The binder, an antibody Fv, covered a mostly helical surface of a bacterial DNA-binding regulator of the MarR family. That surface mixed acidic and basic side chains with hydrophobic patches and a short loop whose backbone offered hydrogen bonds. Every structure and binding effect described here was computed, and none was measured.

Target sequence: MLSLTNISIVIYVGLMENVASIMADISRLMRRAFDARARTIGVTRPQWQVLTVLKRNEGVNQGGLADLLDVEPITVCRMVDRLQDAGLVERRADAADRRSWRLHLTPKASALLDDLRPMGEGLIEEALEGIAPADRERFLALLLTVRQNLSRPATQGAIVHG

Starting binder: VH: EVQLVESGGGLVQPGGSLRLSCAASGFDVSIYQMHWVRQAPGKGLEWVGLIGVLRDSIIYDPKFQDRATISADNSKNTAYLQMNSLRAEDTAVYYCARIDISGRDYWGQGTLVTVSS VL: DIQMTQSPSSLSASVGDRVTITCRASRDINKLLNWYQQKPGKAPKVLIYYANKLAEGVPSRFSGSGSGTDYTLTISSLQPEDFATYYCLQYGSDPYTFGQGTKVEIK

This is the structural model for those sequences.
């Protein structure tokens, strides 16, 4: 049973532009702009995301990759299978856990990512046009704080002393 | 070194068919988009279509869609353009290319198709 | 389909001249446009990508500008090796379309 206060809060938030609605709009606009530019390349945006996350996290297992991408493990498995078949990702045996595979980029994937880097940098430069370099640094720092806040477990005992 | 080599051109009678090949070396065709572009003698460049194997995408200019088929064979690192119902106006040099937003294009030398009785 | 209107279709110029070539798209292509140079008997060579970015190895006398529907290739000081035919290519919408070309001839 919804109270009148709860209903009013939901309606009020939904009618006003706030940080959440603006960030959602920005994410949608960035995705659309990326997809338009990426029409000329040989990988999809999800495939590109897997490759870039692996570049920063070489040796992560599939469970770790699923966590980093915030997708279901079966989805990651299918994506890694496809990318491995294309010669972009390889699975290496984990000496410490035979049931686990460590994921690595191939040289072919590194070359592809080098070709794609200017596209991503160009999109970011366009989105941040008119913003001074110092303000861009502050903006990034604030966004990282927001991401960190949203990534914390609701009941993290180490943070709550009482 | 990246190279693209087209082959399969030649003389074809009107109404005939042929299949052009684009053999790639120095990179894997399956992880890039491969384009076909043609140029009639003394005329401008005309885009025919593309294939992106990894992204499952094949796109044609509508004027060719009913009679052109673009495909690739990953084991041979080769892209193909099949053209049917050829006419005199299809006489052109046919190029394959890797065209990227990164500004690093690679083009083959072209293969001449002549449609004449 | 996006129509690309390239102008002029030809021009005559002298070494050292500033040359401008324009392409107009029938709809907004969001800077998704390349400029190509082609010499007789050769495949096209990319000069400018994403409307205004200089391709690797291309001399700085070449530049591109524009947004929306109107785009320009500029050669700031024409050199003997620049006599060629120039094409724009839009890739903002399928199918990709070339302009009809601009032939740059020696005066």

Numbering runs sequentially along each chain and follows no antibody scheme. At the start, heavy-chain CDR-H2 lay against the target's G42–T44 loop and R82, while CDR-H1 and CDR-H3 reached target K108, L112, D115 and M119. The light chain met target A36, R37, R39, T40 and E126. Each round was built on the baseline, the best design up to that point.

## Round 1: heavy-chain 98 and light-chain 32

Heavy-chain R98Y with light-chain L32R greatly reduced predicted binding, so the starting design remained the baseline. Heavy-chain R98 had formed a salt bridge with target D115, and light-chain L32 had rested on target A36. The variant could not be placed reliably, leaving its contacts unknown. Tyrosine could not supply the lost charge, and the new arginine may have been unwelcome near target R37.

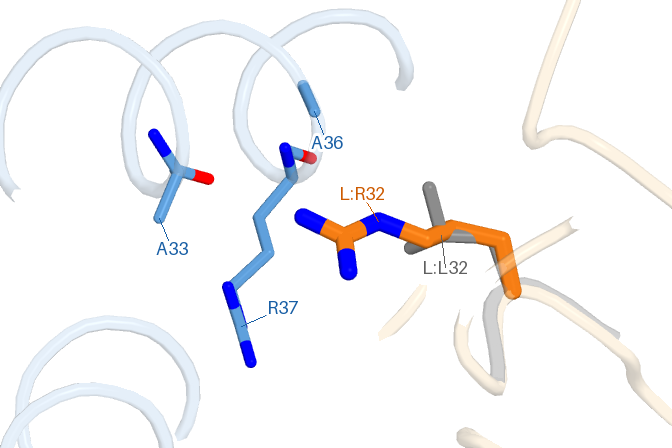
Light-chain L32R, overlaid on the earlier pose near target A33, A36 and R37, with the old side chain gray, the new one orange and target residues blue. The close-ups each come from a single predicted structure, whose polar contacts are dashed; only those that persist from model to model count as bonds in the text.

## Round 2: heavy-chain 102 and light-chain 50 and 93

Heavy-chain S102G, light-chain Y50H and light-chain S93L were together predicted to be harmless, though they did not displace the baseline. In CDR-L2, histidine kept the tyrosine's hydrogen bonds to target R37 and E126 but lost its packing on R37, suggesting that the polar contacts mattered more. The serines had only grazed the target: the glycine lost a faint touch on D115, and the leucine stayed marginal at R39.

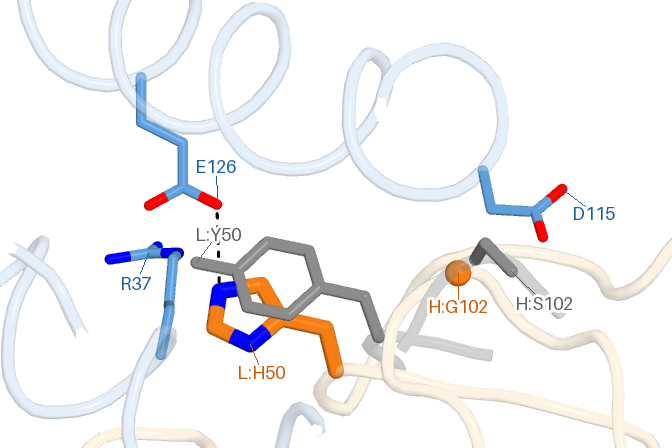
Light-chain Y50H and heavy-chain S102G, with target R37, D115 and E126.

## Round 3: heavy-chain 53 and 54 and light-chain 93

With heavy-chain V53P and L54D and light-chain S93G, the modelled interface deteriorated severely, and the replacements were dropped. No dependable pose emerged. Heavy-chain V53 and L54 had hydrogen-bonded to target R82 through their backbones, and L54 had packed against target V43, Q47, R82 and A86. Aspartate would be costly to bury there, and proline may have distorted CDR-H2. Light-chain S93 had contributed little direct contact.

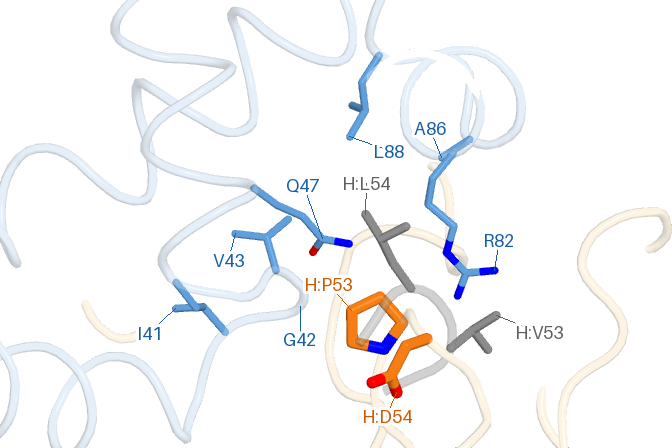
Heavy-chain L54D and V53P, overlaid on the earlier pose near target V43, Q47, R82 and A86.

## Round 4: heavy-chain 53 and light-chain 30 and 32

Combining heavy-chain V53P with light-chain N30D and L32F was predicted to be very harmful, and the baseline stood. The variant had no trustworthy pose. Proline again threatened the backbone geometry facing target R82, while phenylalanine may have been too bulky for the leucine's place against target A36. Light-chain N30 had made no lasting contact to lose.

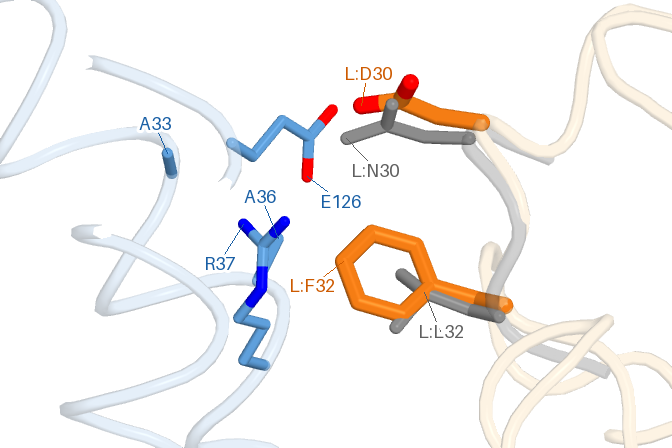
Light-chain L32F and N30D, overlaid on the earlier pose near target A33, A36, R37 and E126.

## Round 5: heavy-chain 28, 56 and 104

Heavy-chain D28Y, D56N and R104S sharply reduced predicted binding and were discarded. The binding position became uncertain. Heavy-chain D28 and D56 had formed salt bridges with target K108 and R82, respectively, whereas R104 had only brushed target D115. Neutralizing the aspartates was the likelier cause, since neither tyrosine nor asparagine can balance a positive charge.

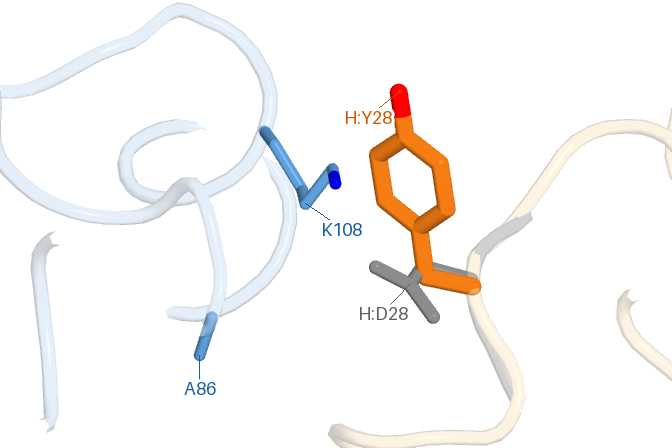
Heavy-chain D28Y, overlaid on the earlier pose near target A86 and K108.

## Round 6: heavy-chain 100 and 101

Heavy-chain D100T and I101A improved predicted binding, and this design became the baseline. In CDR-H3, alanine gave up the isoleucine's packing on target R37 and M119, but kept the backbone hydrogen bond to target T40 and now packed against it. Threonine, like the aspartate, hardly reached T40.

Nearby, heavy-chain S102 gained a hydrogen bond to the backbone of target D115 and packing on P118, and heavy-chain R104 gained a salt bridge with D115. A slimmer, less acidic loop may have settled more easily beside that aspartate, though neither replacement was tested alone.

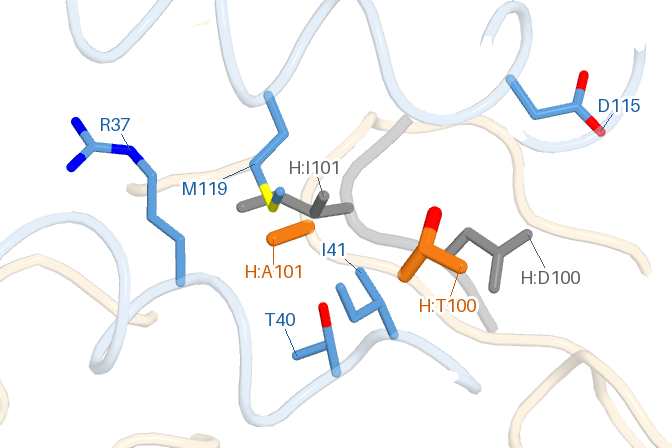
Heavy-chain I101A and D100T, with target R37, T40, I41, D115 and M119.

## Round 7: heavy-chain 98 and 102

The pair heavy-chain R98F and S102R was predicted to be strongly harmful and was not kept. Phenylalanine made no stable contact in place of the salt bridge to target D115. The new arginine paired with D115 instead, but lost the serine's backbone hydrogen bond and packing on target P118. Heavy-chain I31, Q33 and L54 also lost packing, although L54 gained a hydrogen bond to target Q47. Relocating the charge apparently could not make up for the wider disturbance.

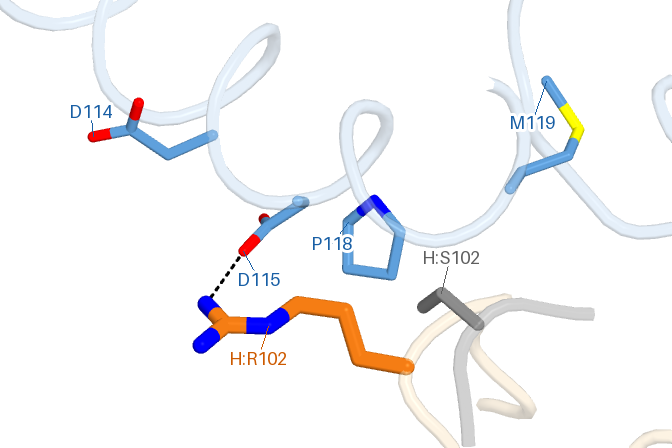
Heavy-chain S102R, with target D114, D115, P118 and M119.

## Round 8: heavy-chain 54 and light-chain 92

After heavy-chain L54I and light-chain G92L, predicted binding fell steeply, leaving the baseline in place. No convincing pose was found. Isoleucine is as hydrophobic as leucine but branches closer to the backbone, so it may have fitted poorly between target V43, Q47 and A86. Alternatively, adding a side chain at light-chain G92, which had skimmed target R39, could have crowded CDR-L3.

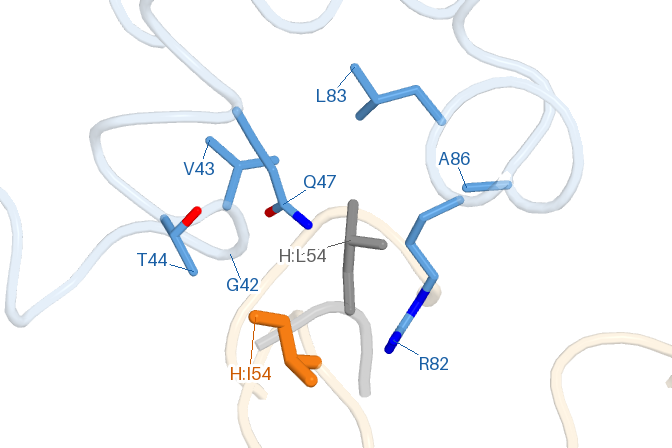
Heavy-chain L54I, overlaid on the earlier pose near target V43, Q47, R82 and A86.

## Round 9: heavy-chain 55 and 102 and light-chain 91

Heavy-chain R55F and S102A with light-chain Y91S made the modelled interface far poorer and were set aside. The variant lacked a reliable pose. Heavy-chain R55 had lain along the target's G42–T44 loop and hydrogen-bonded to the backbone of A38 and V43, which a phenyl ring cannot do. Alanine removed the hydroxyl facing target D115, and serine offered little of the tyrosine's packing on target T40. Any of these losses could have contributed.

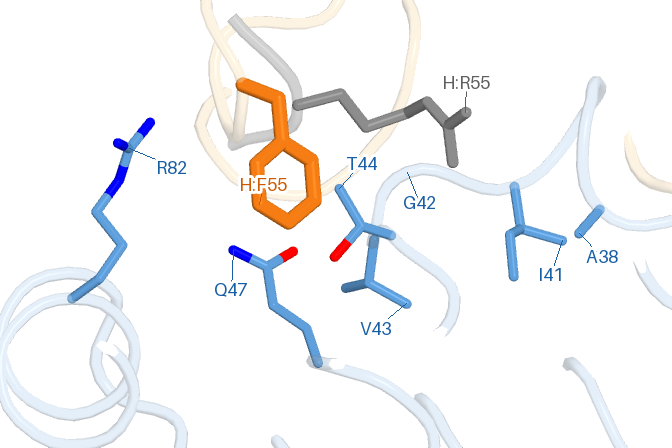
Heavy-chain R55F, overlaid on the earlier pose near target A38, G42, V43 and T44.

## Round 10: heavy-chain 33 and light-chain 32

For heavy-chain Q33F with light-chain L32F, the prediction was a large reduction in binding, and neither was retained. The complex could not be modelled with confidence. Heavy-chain Q33 had hydrogen-bonded to the backbone of target R39 and packed on T40 and I41. Phenylalanine would leave that backbone without its polar partner, while the other ring again risked crowding target A36.

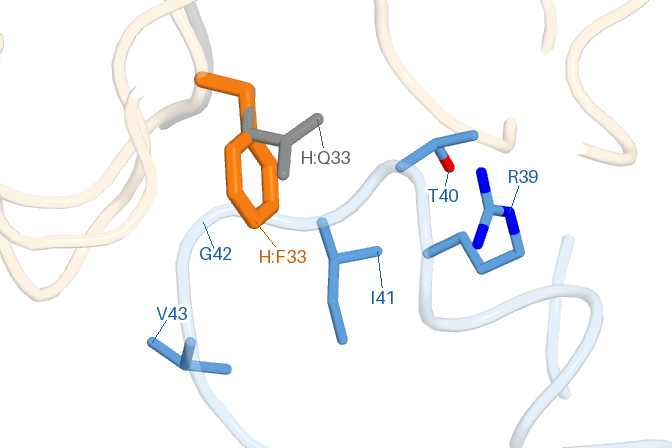
Heavy-chain Q33F, overlaid on the earlier pose near target R39, T40, I41 and G42.

## Round 11: heavy-chain 104 and light-chain 91 and 96

With heavy-chain R104S and light-chain Y91L and Y96W, the modelled interface improved, and all were carried into a new baseline. In CDR-L3, leucine kept the packing on target T40 but lost a backbone hydrogen bond to R39. Tryptophan packed on T40, which the smaller tyrosine had scarcely reached. Heavy-chain Y32 gained packing on target I41, and heavy-chain Q33 traded packing on T40 for hydrogen bonds to the backbone of T40 and I41.

A closer fit around T40 and I41 plausibly outweighed the losses. Serine surrendered the arginine's contacts with target D114 and P118 and its salt bridge with D115, and heavy-chain L54 slipped off target R82 and A86. The result also suggested that R104S had not been the main problem in round 5.

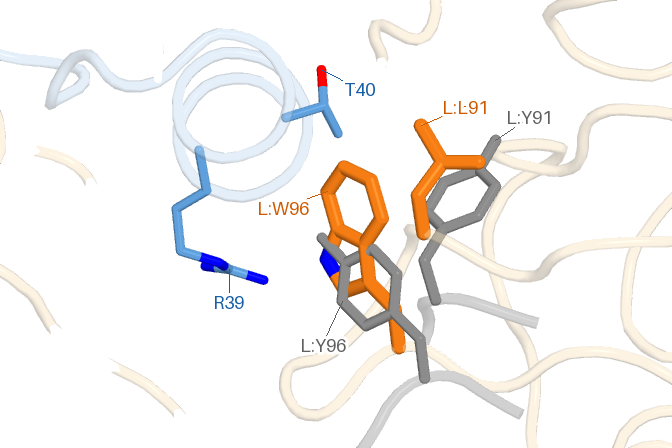
Light-chain Y91L and Y96W, with target R39 and T40.

## Round 12: heavy-chain 54 and light-chain 31 and 50

Heavy-chain L54F with light-chain K31F and Y50F was predicted to be highly harmful, so the baseline held. No credible pose resulted. Heavy-chain L54, by now against target V43, Q47 and L88, may have had no room to grow. Light-chain K31F removed a positive charge beside target E126. Light-chain Y50F removed the side chain's ability to hydrogen-bond to target R37 and E126, which histidine had preserved in round 2.

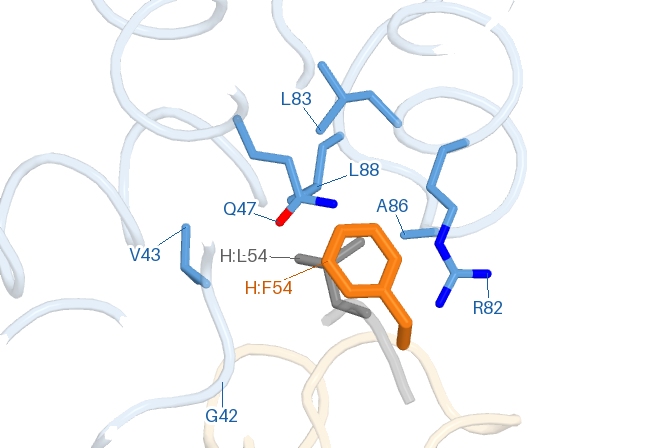
Heavy-chain L54F, with target V43, Q47, R82, A86 and L88.

## Round 13: heavy-chain 32 and light-chain 30 and 96

Heavy-chain Y32R with light-chain N30D and W96Y left predicted binding essentially unchanged, and the baseline was retained. The arginine formed a salt bridge with target D115 and kept the packing on L112, but not on I41. The aspartate turned a backbone hydrogen bond with target R37 into a salt bridge, and light-chain K31 paired with target E126. Meanwhile, the tyrosine at light-chain 96 only grazed T40, and heavy-chain Q33 lost its bonds to T40 and I41. Better charge pairing seemed to offset a looser central fit.

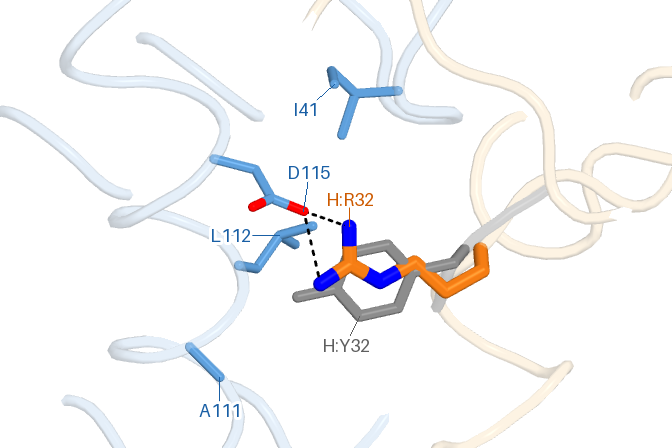
Heavy-chain Y32R, with target I41, A111, L112 and D115.

## Round 14: heavy-chain 29 and 30

Under heavy-chain V29F and S30D, the modelled interface deteriorated badly, and both were rejected. The aspartate gained a salt bridge with target K108, where serine had only brushed A86. Neither residue at position 29 held a target contact, so the larger ring may have acted by reshaping CDR-H1. Farther away, heavy-chain Q33 lost its bond to target T40, heavy-chain A101 its packing on M119, and light-chain Y50 its packing on G122.

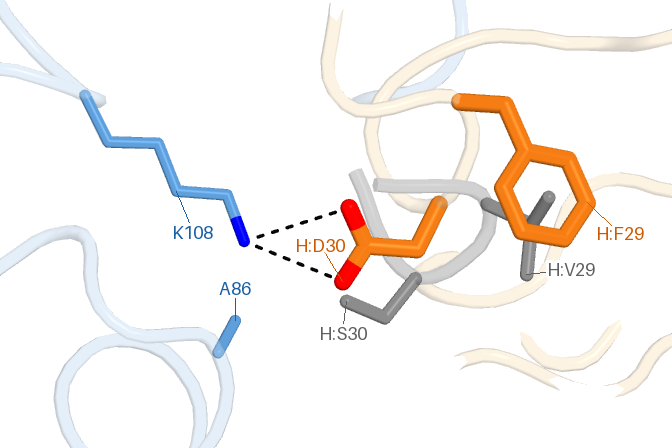
Heavy-chain S30D and V29F, with target A86 and K108.

## Round 15: heavy-chain 102 and light-chain 30

Heavy-chain S102I and light-chain N30D reduced predicted binding by a wide margin and were not adopted. Isoleucine packed on target I41 and M119 in place of the serine's contacts with D115 and P118, and heavy-chain Y32, Q33 and L54 each lost packing. The aspartate lost the hydrogen bond to target R37 without forming the salt bridge seen in round 13. Since N30D had been tolerated there, the bulkier isoleucine was the stronger suspect.

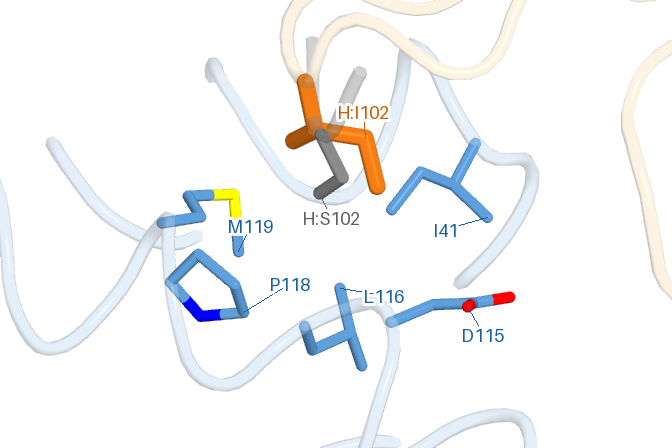
Heavy-chain S102I, with target I41, D115, P118 and M119.

## The resulting design

The best design came from round 11 and carried heavy-chain D100T, I101A and R104S with light-chain Y91L and Y96W. Its interface was confidently modelled, and its predicted binding was greatly improved over the start.

Final binder: VH: EVQLVESGGGLVQPGGSLRLSCAASGFDVSIYQMHWVRQAPGKGLEWVGLIGVLRDSIIYDPKFQDRATISADNSKNTAYLQMNSLRAEDTAVYYCARITASGSDYWGQGTLVTVSS VL: DIQMTQSPSSLSASVGDRVTITCRASRDINKLLNWYQQKPGKAPKVLIYYANKLAEGVPSRFSGSGSGTDYTLTISSLQPEDFATYYCLQLGSDPWTFGQGTKVEIK

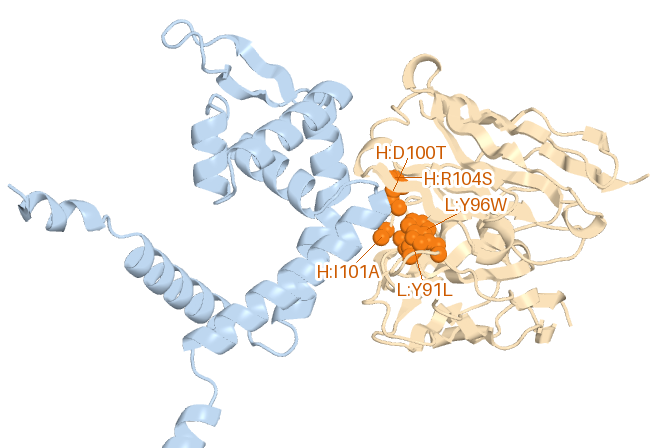
The final complex, with the target pale blue, the binder pale orange and side chains that differ from the start as orange spheres.

## What the target wanted

Because replacements always came in groups, the preferences at single positions remained inferences. Above all, the predictions favored a close fit around target R39–V43. Heavy-chain Q33 supplied an amide for backbone hydrogen bonds, heavy-chain R55 lay along the loop, and heavy-chain T100 and A101 fitted compactly against I41 and T40. Light-chain L32, L91 and W96 added hydrophobic packing on T40.

Around that center, the predictions favored leucine at heavy-chain 54, hydrophobic contact from heavy-chain I31, and acids at heavy-chain 28 and 56 facing target K108 and R82. Target D115 suited a hydrogen-bond donor at heavy-chain 32 and a small residue, preferably serine, at heavy-chain 102. Target R37 and E126 suited a polar ring at light-chain 50.

The predictions disfavored designs with proline at heavy-chain 53, aromatic rings at heavy-chain 29, 33, 54, 55 or 98, or larger side chains at light-chain 32 or heavy-chain 102. They also gave no reward for extra salt bridges when the fit around target T40 loosened.